Side-chain swaps in an antibody Fv against a DUF6429 protein

The target is a DUF6429 domain-containing protein from Pseudomonadota: MDSRTHIDTDRIDEAVLALLWLNRSTTGTAWKGFDWSAMDRLHERGLISDPARKAKSVHLTDEGMAEAERLFNALFARP

The starting Fv, numbered sequentially along each chain, is: VH: EVQLVESGGGLVKPGGSLKLSCAASGFTVKLYRTSWVRQTPEKRLEWVAMISSDEGNKYYPDSVKGRFTISRDNAKNTLYLQMSSLRSEDTAMYYCARGWLLPSLGYWGQGTLVTVSS VL: DIQMTQSPASQSASLGESVTITCLASQTIYNYLAWYQQKPGKSPQLLIYAASFLADGVPSRFSGSGSGTKFSFKISSLQAEDFVSYYCQQTLNTPYTFGGGTKLEIK

In silico complex, binder last:
Amino acid sequence: MDSRTHIDTDRIDEAVLALLWLNRSTTGTAWKGFDWSAMDRLHERGLISDPARKAKSVHLTDEGMAEAERLFNALFARP
Amino acid sequence: EVQLVESGGGLVKPGGSLKLSCAASGFTVKLYRTSWVRQTPEKRLEWVAMISSDEGNKYYPDSVKGRFTISRDNAKNTLYLQMSSLRSEDTAMYYCARGWLLPSLGYWGQGTLVTVSS
Amino acid sequence: DIQMTQSPASQSASLGESVTITCLASQTIYNYLAWYQQKPGKSPQLLIYAASFLADGVPSRFSGSGSGTKFSFKISSLQAEDFVSYYCQQTLNTPYTFGGGTKLEIK
């Protein structure tokens, strides 16, 4: 696609975190399957555990869980 | 605990300039969208600036575009609003606010008053 | 720019009653609407995001509904502390415009 399109990385990070919430386990872990830059930024925000570890999943922190739920509701939930 | 503390308001004459500060704590300012919102004496709320996270893209309504500049100092964890060519209609309480990742403004400061009068 | 028309500008009600406040958007904003409460002398506080979801710690007597261009905010069983001001805001596109506000007054 045209490289002149400006990408809103905040919107990418919102979508990634919402999908991590969707796929979370009952213990708050989710598979790593998304853009590594987005995952790194979510970790910098304190919303998920360090995605650079060898484990195939990350843990959503307490703040991460709350943000993820709000994002999922805003982006995907029906009334 | 997320806190936002505005400062720098005061009395200024039309055509003048003023720089507002917002000291942030409990979060890293560069990692979140942050905004300035003003409330006029008539109690109307107006969103007047936003800076995006890492990219630093800046957004303004037409009413202030070209006169107001939002910026941040990541080392001081502080947000700024540089106001120039001030007009009487810019008189307002100025709040800094942080969204969650959503644009909805979950955290607000206490505000700083700007009065533009002859 | 998306214009937000909020009504009524003021509303009187008694303790225990219910009230409904309306916001109309000049174009579809889907569910990208927030509701705020503002007590005198304080900054606004977020009550509802995405038209219908309560922010953390907000009592269940507050509710929001609507999508597209018409949105409603309802307070059931009014408490004394609820007689303050309320604002809607569209959060779809910059500029993120607010409604004109509603002052709720005790009868």
């Amino acid at each position: 696609m045209d490289s002149r399109t400006h990408i809103d990385t905040d919107r990418i990070d919102e979508a990634v975190l919402a999908l991590l919430w969707l796929n979370r386990s009952t213990t708050g872990t989710a598979w790593k399957g998304f853009d590594w830059s987005a995952m790194d930024r979510l970790h910098e925000r304190g919303l998920i555990s360090d995605p650079a570890r060898k484990a195939k999943s990350v843990h959503l922190t307490d703040e991460g869980m709350a943000e993820a739920e709000r994002l999922f509701n805003a982006l995907f939930a029906r009334p | 605990e997320v806190q936002l503390v505005e400062s720098g308001g005061g009395l200024v004459k039309p055509g003048g300039s003023l720089k507002l500060s917002c000291a942030a704590s409990g979060f890293t300012v560069k990692l979140y969208r942050t905004s300035w919102v003003r409330q006029t004496p008539e109690k109307r709320l107006e969103w007047v600036a936003m800076i995006s996270s890492d990219e630093g893209n800046k957004y303004y309504p037409d009413s202030v575009k070209g006169r107001f500049t939002i910026s941040r100092d990541n080392a001081k964890n502080t947000l700024y609003l540089q106001m120039s060519s001030l007009r009487s209609e810019d008189t307002a309480m100025y709040y800094c606010a942080r969204g969650w990742l959503l644009p909805s403004l979950g955290y607000w400061g206490q505000g700083t008053l700007v009065t533009v009068s002859s | 720019d998306i214009q937000m028309t909020q009504s009524p500008a003021s509303q009187s009600a008694s303790l225990g009653e219910s009230v409904t406040i309306t916001c109309l958007a000049s174009q579809t904003i889907y569910n990208y609407l927030a509701w705020y409460q503002q007590k005198p002398g304080k900054s606004p506080q977020l009550l509802i995001y995405a038209a219908s979801f309560l922010a953390d710690g907000v009592p269940s007597r507050f509710s929001g509904s609507g999508s597209g261009t018409k949105f409603s905010f309802k307070i059931s069983s009014l408490q004394a502390e609820d007689f303050v001001s309320y604002y809607c805001q569209q959060t779809l596109n910059t500029p993120y415009t607010f409604g004109g506000g509603t002052k709720l007054e005790i009868k």

All structures and effects described here come from computation, and none was measured in an experiment.

The first variant swaps VL Tyr49 to Asn and VL Asp56 to Trp. Tyr49, a framework residue, rests against target Arg70 and hydrogen-bonds to Asn73, while Asp56 in CDR-L2 forms a salt bridge with Arg70. The modelled interaction gets weaker, and the starting design remains the current lead. No reliable pose emerges. Taking both a ring and a negative charge away from Arg70 is a plausible cause, though the swaps cannot be judged separately.

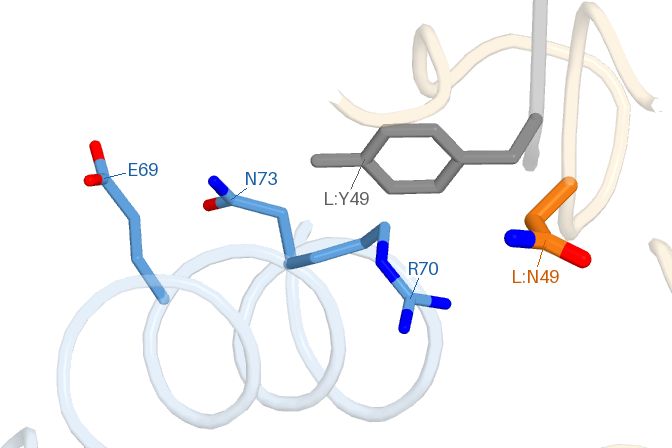
VL Tyr49 to Asn by target Glu69, Arg70 and Asn73, with the old side chain gray, the new one orange and the target's residues blue. Here and below, any dashes link polar atoms that lie close in one sampled model; the discussion ignores those that don't recur across predictions.

Next, VH Gly99 in CDR-H3, which has no consistent contact with the target, goes to Lys. This is predicted to improve binding greatly, and the variant becomes the current lead. Lys99 lies against target Asp10 and forms a salt bridge with Glu14, and the pose shifts. VH Arg33 trades Glu14 for target Asp8 and escapes the like charge of target Arg11, while the backbone of VH Leu102 gains a hydrogen bond to Glu14. The benefit probably comes both from putting a positive charge on this acidic patch and from the rearrangement around it.

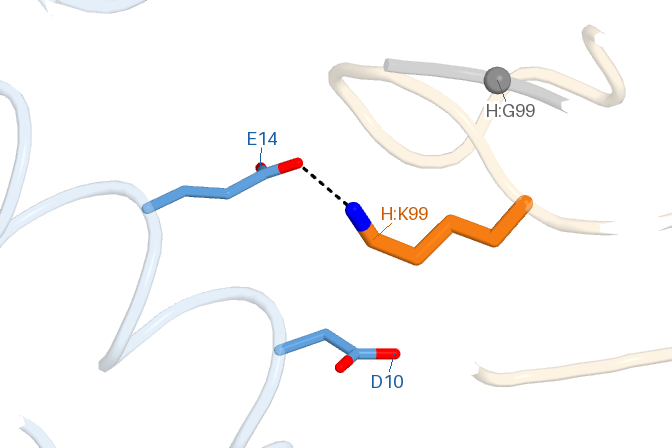
VH Gly99 to Lys, with target Asp10 and Glu14.

VL Phe53 in CDR-L2 now lies across target Asn73 and Ala74. Swapping it to Val makes the modelled interaction much weaker, so Phe stays. The complex has no dependable pose to inspect, but a short, branched side chain probably cannot cover this stretch of helix as a flat ring does.

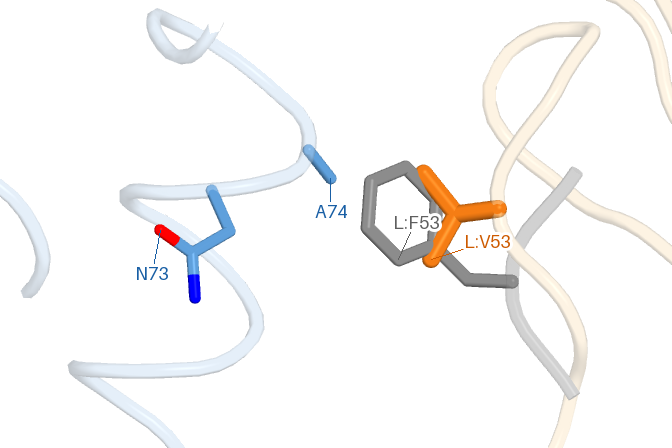
VL Phe53 to Val, with target Asn73 and Ala74.

In CDR-L3, VL Leu92 only grazes target Arg11, and the next variant swaps it to Ala. The result is inferior by the score and is set aside. Ala92 gains a backbone hydrogen bond to Arg11, while VH Leu102 loses touch with target Ala74. These changes do not clearly explain the result, although a methyl group offers little surface for a long arginine to lie on.

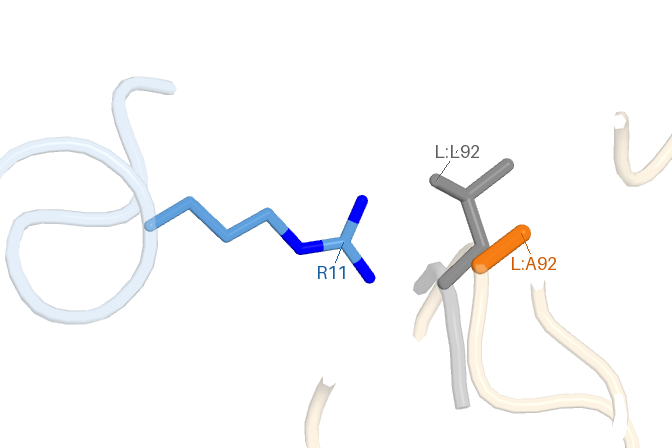
VL Leu92 to Ala, with target Arg11.

VH Leu101 to Met alters a CDR-H3 residue nestled against target Glu67, Arg70 and Leu71. The swap is predicted to impair binding, and Leu is kept. Met touches the same residues, and VH Leu102 again slips off target Ala74. The contacts say little more, but branched leucine may fit this spot better than a flexible, unbranched chain.

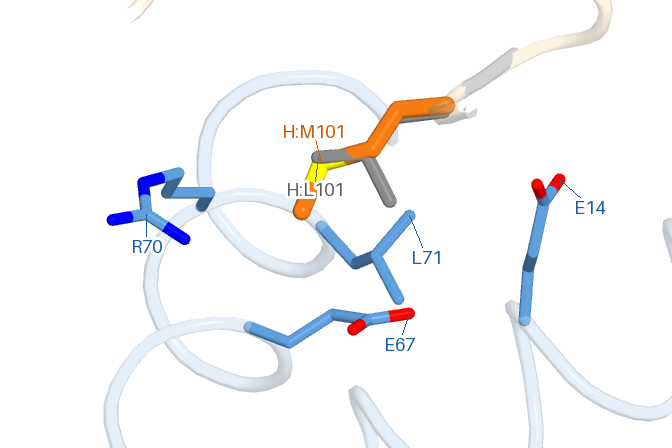
VH Leu101 to Met, with target Glu14, Glu67, Arg70 and Leu71.

The following variant pairs VL Ala55 to Met with VL Leu92 to Trp. Ala55 in CDR-L2 makes no lasting target contact, and Leu92 just brushes target Arg11. The modelled interaction gets stronger, and both swaps enter the current lead. Met55 stays clear of the target, whereas Trp92 packs against Arg11 and hydrogen-bonds to it through the backbone. That comes despite VH Ser53, Asp54 and Leu102 losing contacts with target Asp10, Thr9 and Ala74, respectively. Since Ala92 made a backbone bond too, the broad indole against the arginine is the likelier help, though Met55 may contribute indirectly.

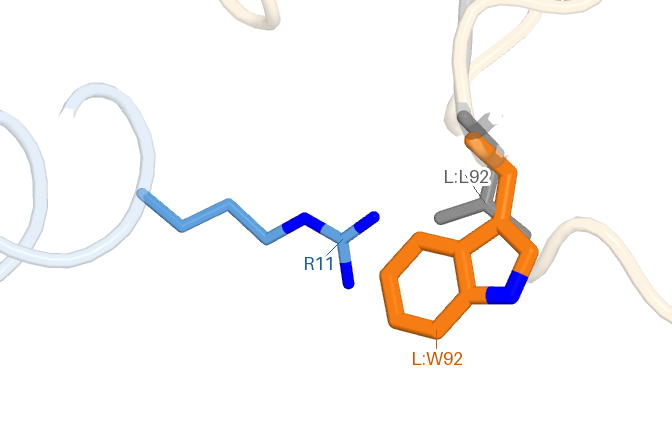
VL Leu92 to Trp, with target Arg11.

VH Ser53 to Phe comes together with VL Tyr49 to Gly. Ser53 in CDR-H2 hydrogen-bonds to target Arg45, and Tyr49 by now only skims target Arg70 and Ala74. By the score this variant is far inferior, and neither swap is kept. Phe53 reaches target Thr9 and Arg41 but gives up the hydrogen bond, and Gly49 makes no steady contact. VH Tyr32, Trp100 and Leu101 lose their packing on target Arg45, Arg70 and Glu67, respectively, and VH Lys99 ends up near the positive Arg45. Added bulk on one side or lost support on the other could be unsettling the loops.

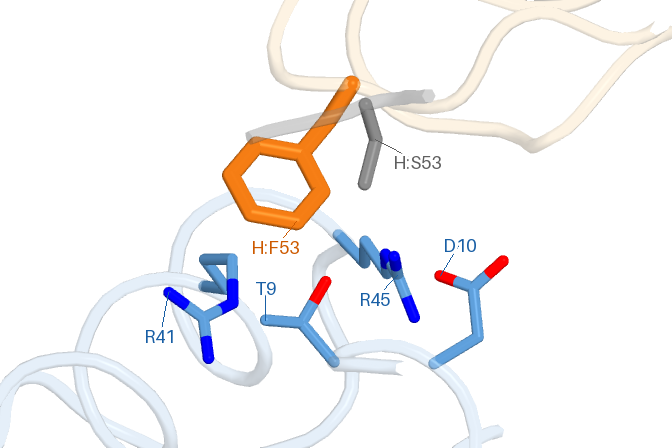
VH Ser53 to Phe, with target Thr9, Asp10, Arg41 and Arg45.

Another pair is VL Tyr32 to Phe, in CDR-L1 against target Arg11, and VL Phe53 to Gln, over target Asn73 and Ala74. Together they weaken the modelled interaction, leaving the current lead in place. Phe32 hardly reaches Arg11, and Gln53 keeps only Ala74. VH Ser53 and Asp54 regain their hydrogen bonds to target Asp10 and Thr9, but VH Lys99 stops packing on Asp10. Thinner coverage of either Arg11 or Asn73 could account for the decline.

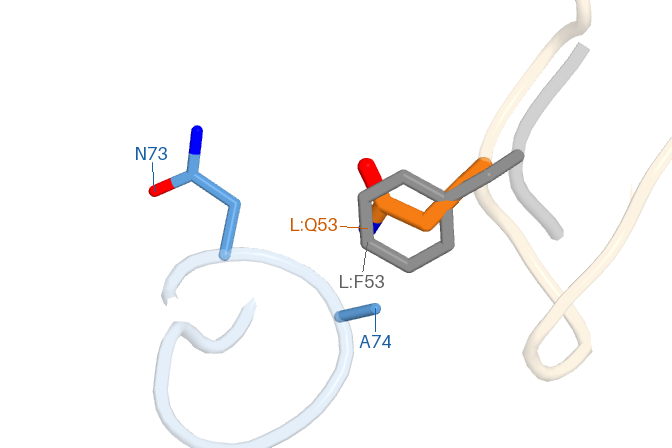
VL Phe53 to Gln, with target Asn73 and Ala74.

VH Leu101, still set against target Glu67, Arg70 and Leu71, is then swapped to Gly. Predicted binding is severely impaired, and the swap is dropped. No convincing pose is found. Glycine removes the whole hydrophobic side chain and loosens the backbone, so this result and the Met variant together suggest an anchor that depends on both size and shape.

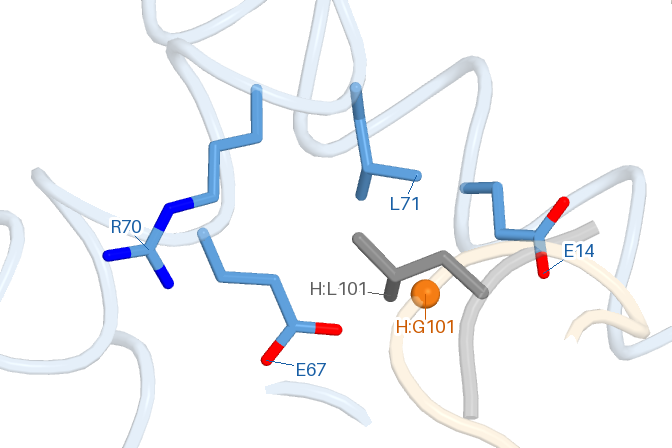
VH Leu101 to Gly, with target Glu14, Glu67, Arg70 and Leu71.

Further along CDR-H3, VH Pro103 makes only glancing contact with target Asp10, and it too is swapped to Gly. This variant is superior by the score and takes over as the current lead. Gly103 has no steady contact of its own. However, VH Lys99 adds a salt bridge to Asp10 as VH Arg33 loses its own, VH Leu102 returns to target Ala74, and VH Asp54 hydrogen-bonds to target Thr9. Removing the rigid proline probably lets the loop seat its other side chains better.

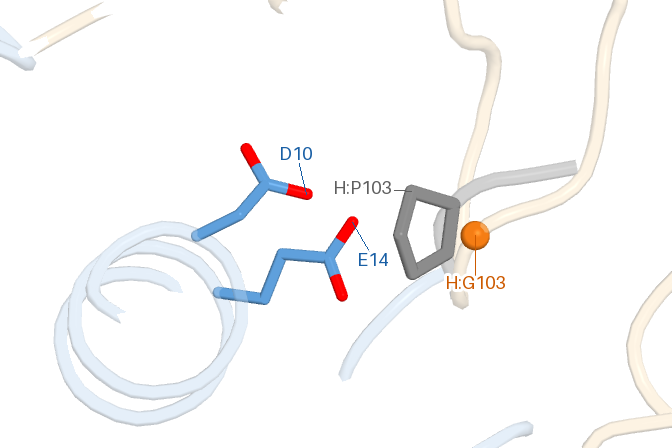
VH Pro103 to Gly, with target Asp10 and Glu14.

The next variant combines VH Leu31 to Asp with VH Lys99 to Leu. Leu31 in CDR-H1 leans on target Glu44 and Arg45, with a backbone hydrogen bond to the latter, and Lys99 bridges target Asp10 and Glu14. The modelled interaction becomes far weaker, so both swaps are discarded. Asp31 still touches Arg45 but brings a negative charge close to Glu44, and Leu99 loses hold of the target. New salt bridges from VH Lys30 to Glu44 and VH Arg33 to Asp10 do not compensate. Both swaps look electrostatically unfavorable, and their shares are unknown.

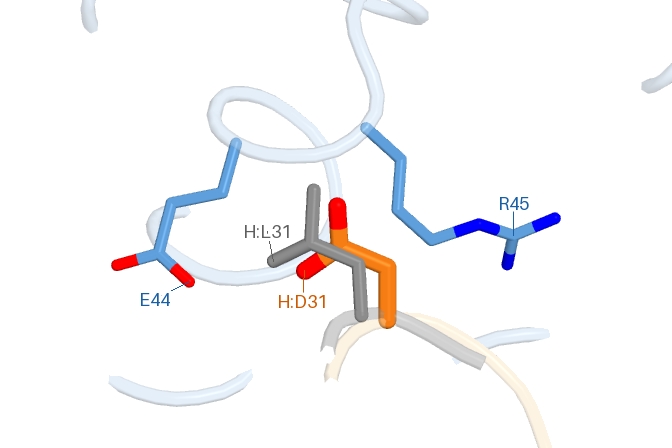
VH Leu31 to Asp, with target Glu44 and Arg45.

VL Phe53, lying over target Asn73 and Ala74, is now swapped to Trp. Predicted binding is essentially unchanged, and the current lead keeps Phe. Trp covers the same residues. Set beside Val and Gln, this suggests that an aromatic face suits the position, but that a larger one finds nothing more to hold.

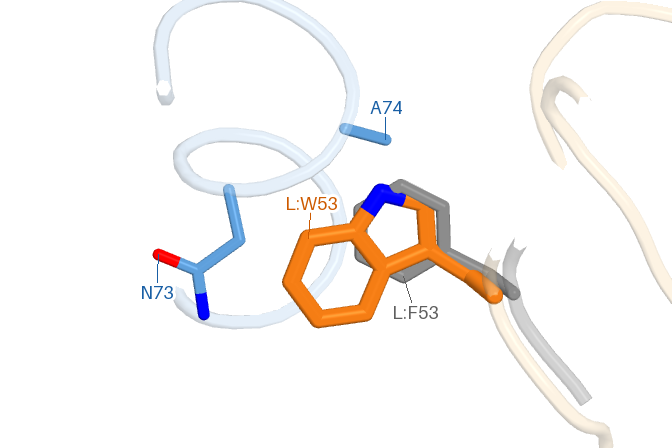
VL Phe53 to Trp, with target Asn73 and Ala74.

VH Leu102 to Gly is tried with VL Tyr32 to Glu. Leu102 sits against target Ala74 and Leu75 while its backbone bonds to Glu14, and Tyr32 rests on target Arg11. The pair is predicted to impair binding heavily and is not carried forward. The pose is too uncertain to read. Glu might have paired with Arg11, but losing the leucine's hydrophobic packing, the tyrosine's ring or both apparently matters more.

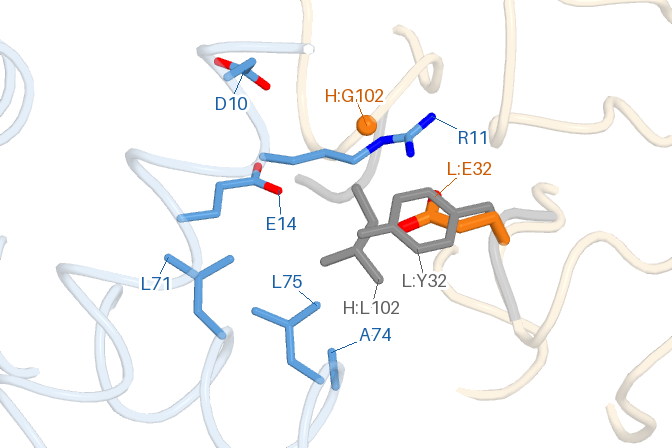
VH Leu102 to Gly and VL Tyr32 to Glu, overlaid on the current lead's pose, with target Asp10, Arg11, Glu14, Leu71, Ala74 and Leu75.

On the other chain, VH Tyr32 in CDR-H1 packs against target Arg45 and is swapped to Ala. The score is about level, and the current lead stands. Ala32 does not hold a contact, and the hydrogen bonds from VH Leu31 and Ser53 to Arg45 disappear as well. Such losses without a clear penalty suggest that these Arg45 contacts contribute little.

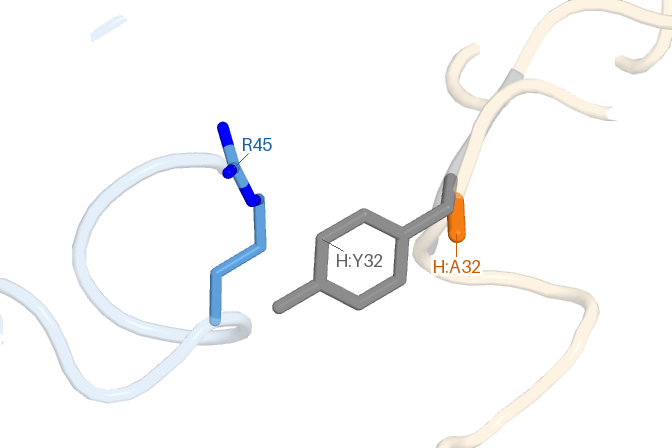
VH Tyr32 to Ala, with target Arg45.

Its neighbor VH Arg33, which forms a salt bridge with target Asp8, goes to Lys. The modelled interaction is neither clearly stronger nor weaker, so Arg stays. Lys33 preserves the bridge and also touches target Asp10, while VH Ser53 loses its bond to target Arg45 and VH Lys99 comes near that like charge. Either basic side chain seems able to serve Asp8.

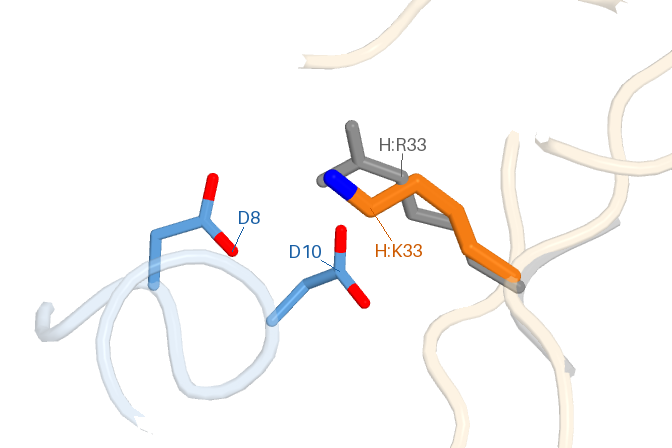
VH Arg33 to Lys, with target Asp8 and Asp10.

VH Leu31 to Thr is paired with VL Thr91 to Leu. Leu31 contacts target Glu44 and Arg45, and Thr91 in CDR-L3 lies at the very edge of target Arg11. Predicted binding hardly moves, and neither swap is adopted. Thr31 keeps the Glu44 packing and the backbone bond to Arg45, though not the packing on it, and Leu91 is as marginal as Thr was. Both sites appear to tolerate these uncharged replacements.

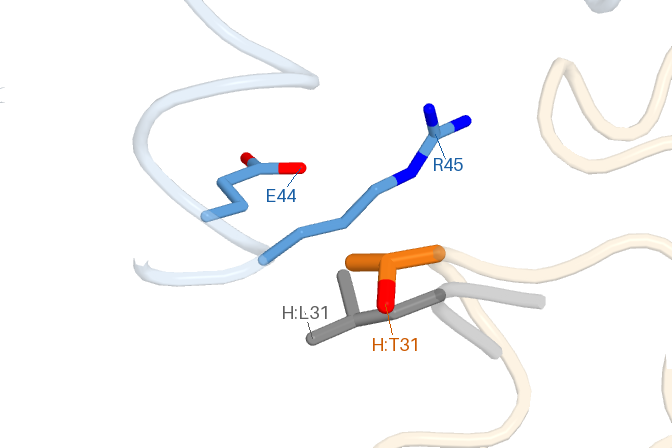
VH Leu31 to Thr, with target Glu44 and Arg45.

The best design carries VH Gly99 to Lys, VH Pro103 to Gly, VL Ala55 to Met and VL Leu92 to Trp. It is far superior to the start by the score, and its interface is predicted with confidence. Its sequence is: VH: EVQLVESGGGLVKPGGSLKLSCAASGFTVKLYRTSWVRQTPEKRLEWVAMISSDEGNKYYPDSVKGRFTISRDNAKNTLYLQMSSLRSEDTAMYYCARKWLLGSLGYWGQGTLVTVSS VL: DIQMTQSPASQSASLGESVTITCLASQTIYNYLAWYQQKPGKSPQLLIYAASFLMDGVPSRFSGSGSGTKFSFKISSLQAEDFVSYYCQQTWNTPYTFGGGTKLEIK

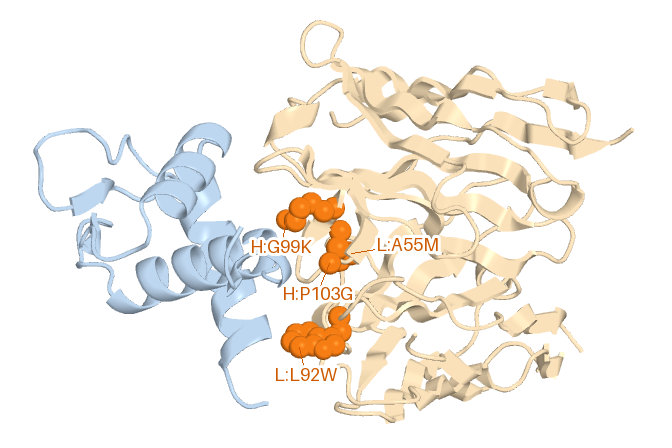
The whole final complex, with the target pale blue, the binder pale orange and the side chains that differ from the start as orange spheres.

For this target, the predictions favor positive charge facing the acidic patch, with Lys at VH 99 for target Asp10 and Glu14, and Arg or Lys at VH 33 for Asp8. They favor a hydrophobic CDR-H3 tip, with Leu at VH 101 against target Glu67, Arg70 and Leu71, probably Leu at VH 102 against Ala74 and Leu75, and a flexible Gly at VH 103. Aromatic faces suit the light chain's contacts, with Phe or Trp at VL 53 over target Asn73 and Ala74, and probably Trp at VL 92 and Tyr at VL 32 beside Arg11. VH 31 and 32, by target Glu44 and Arg45, appear more forgiving.

The predictions argue against replacing VH Leu101 with Gly or Met and against shrinking the side chain at VL 53 or VL 92. On the less direct evidence of paired swaps, they also disfavor an acid beside target Glu44, a neutral residue at VH 99, a bulky ring at VH 53 and the loss of VL Tyr49.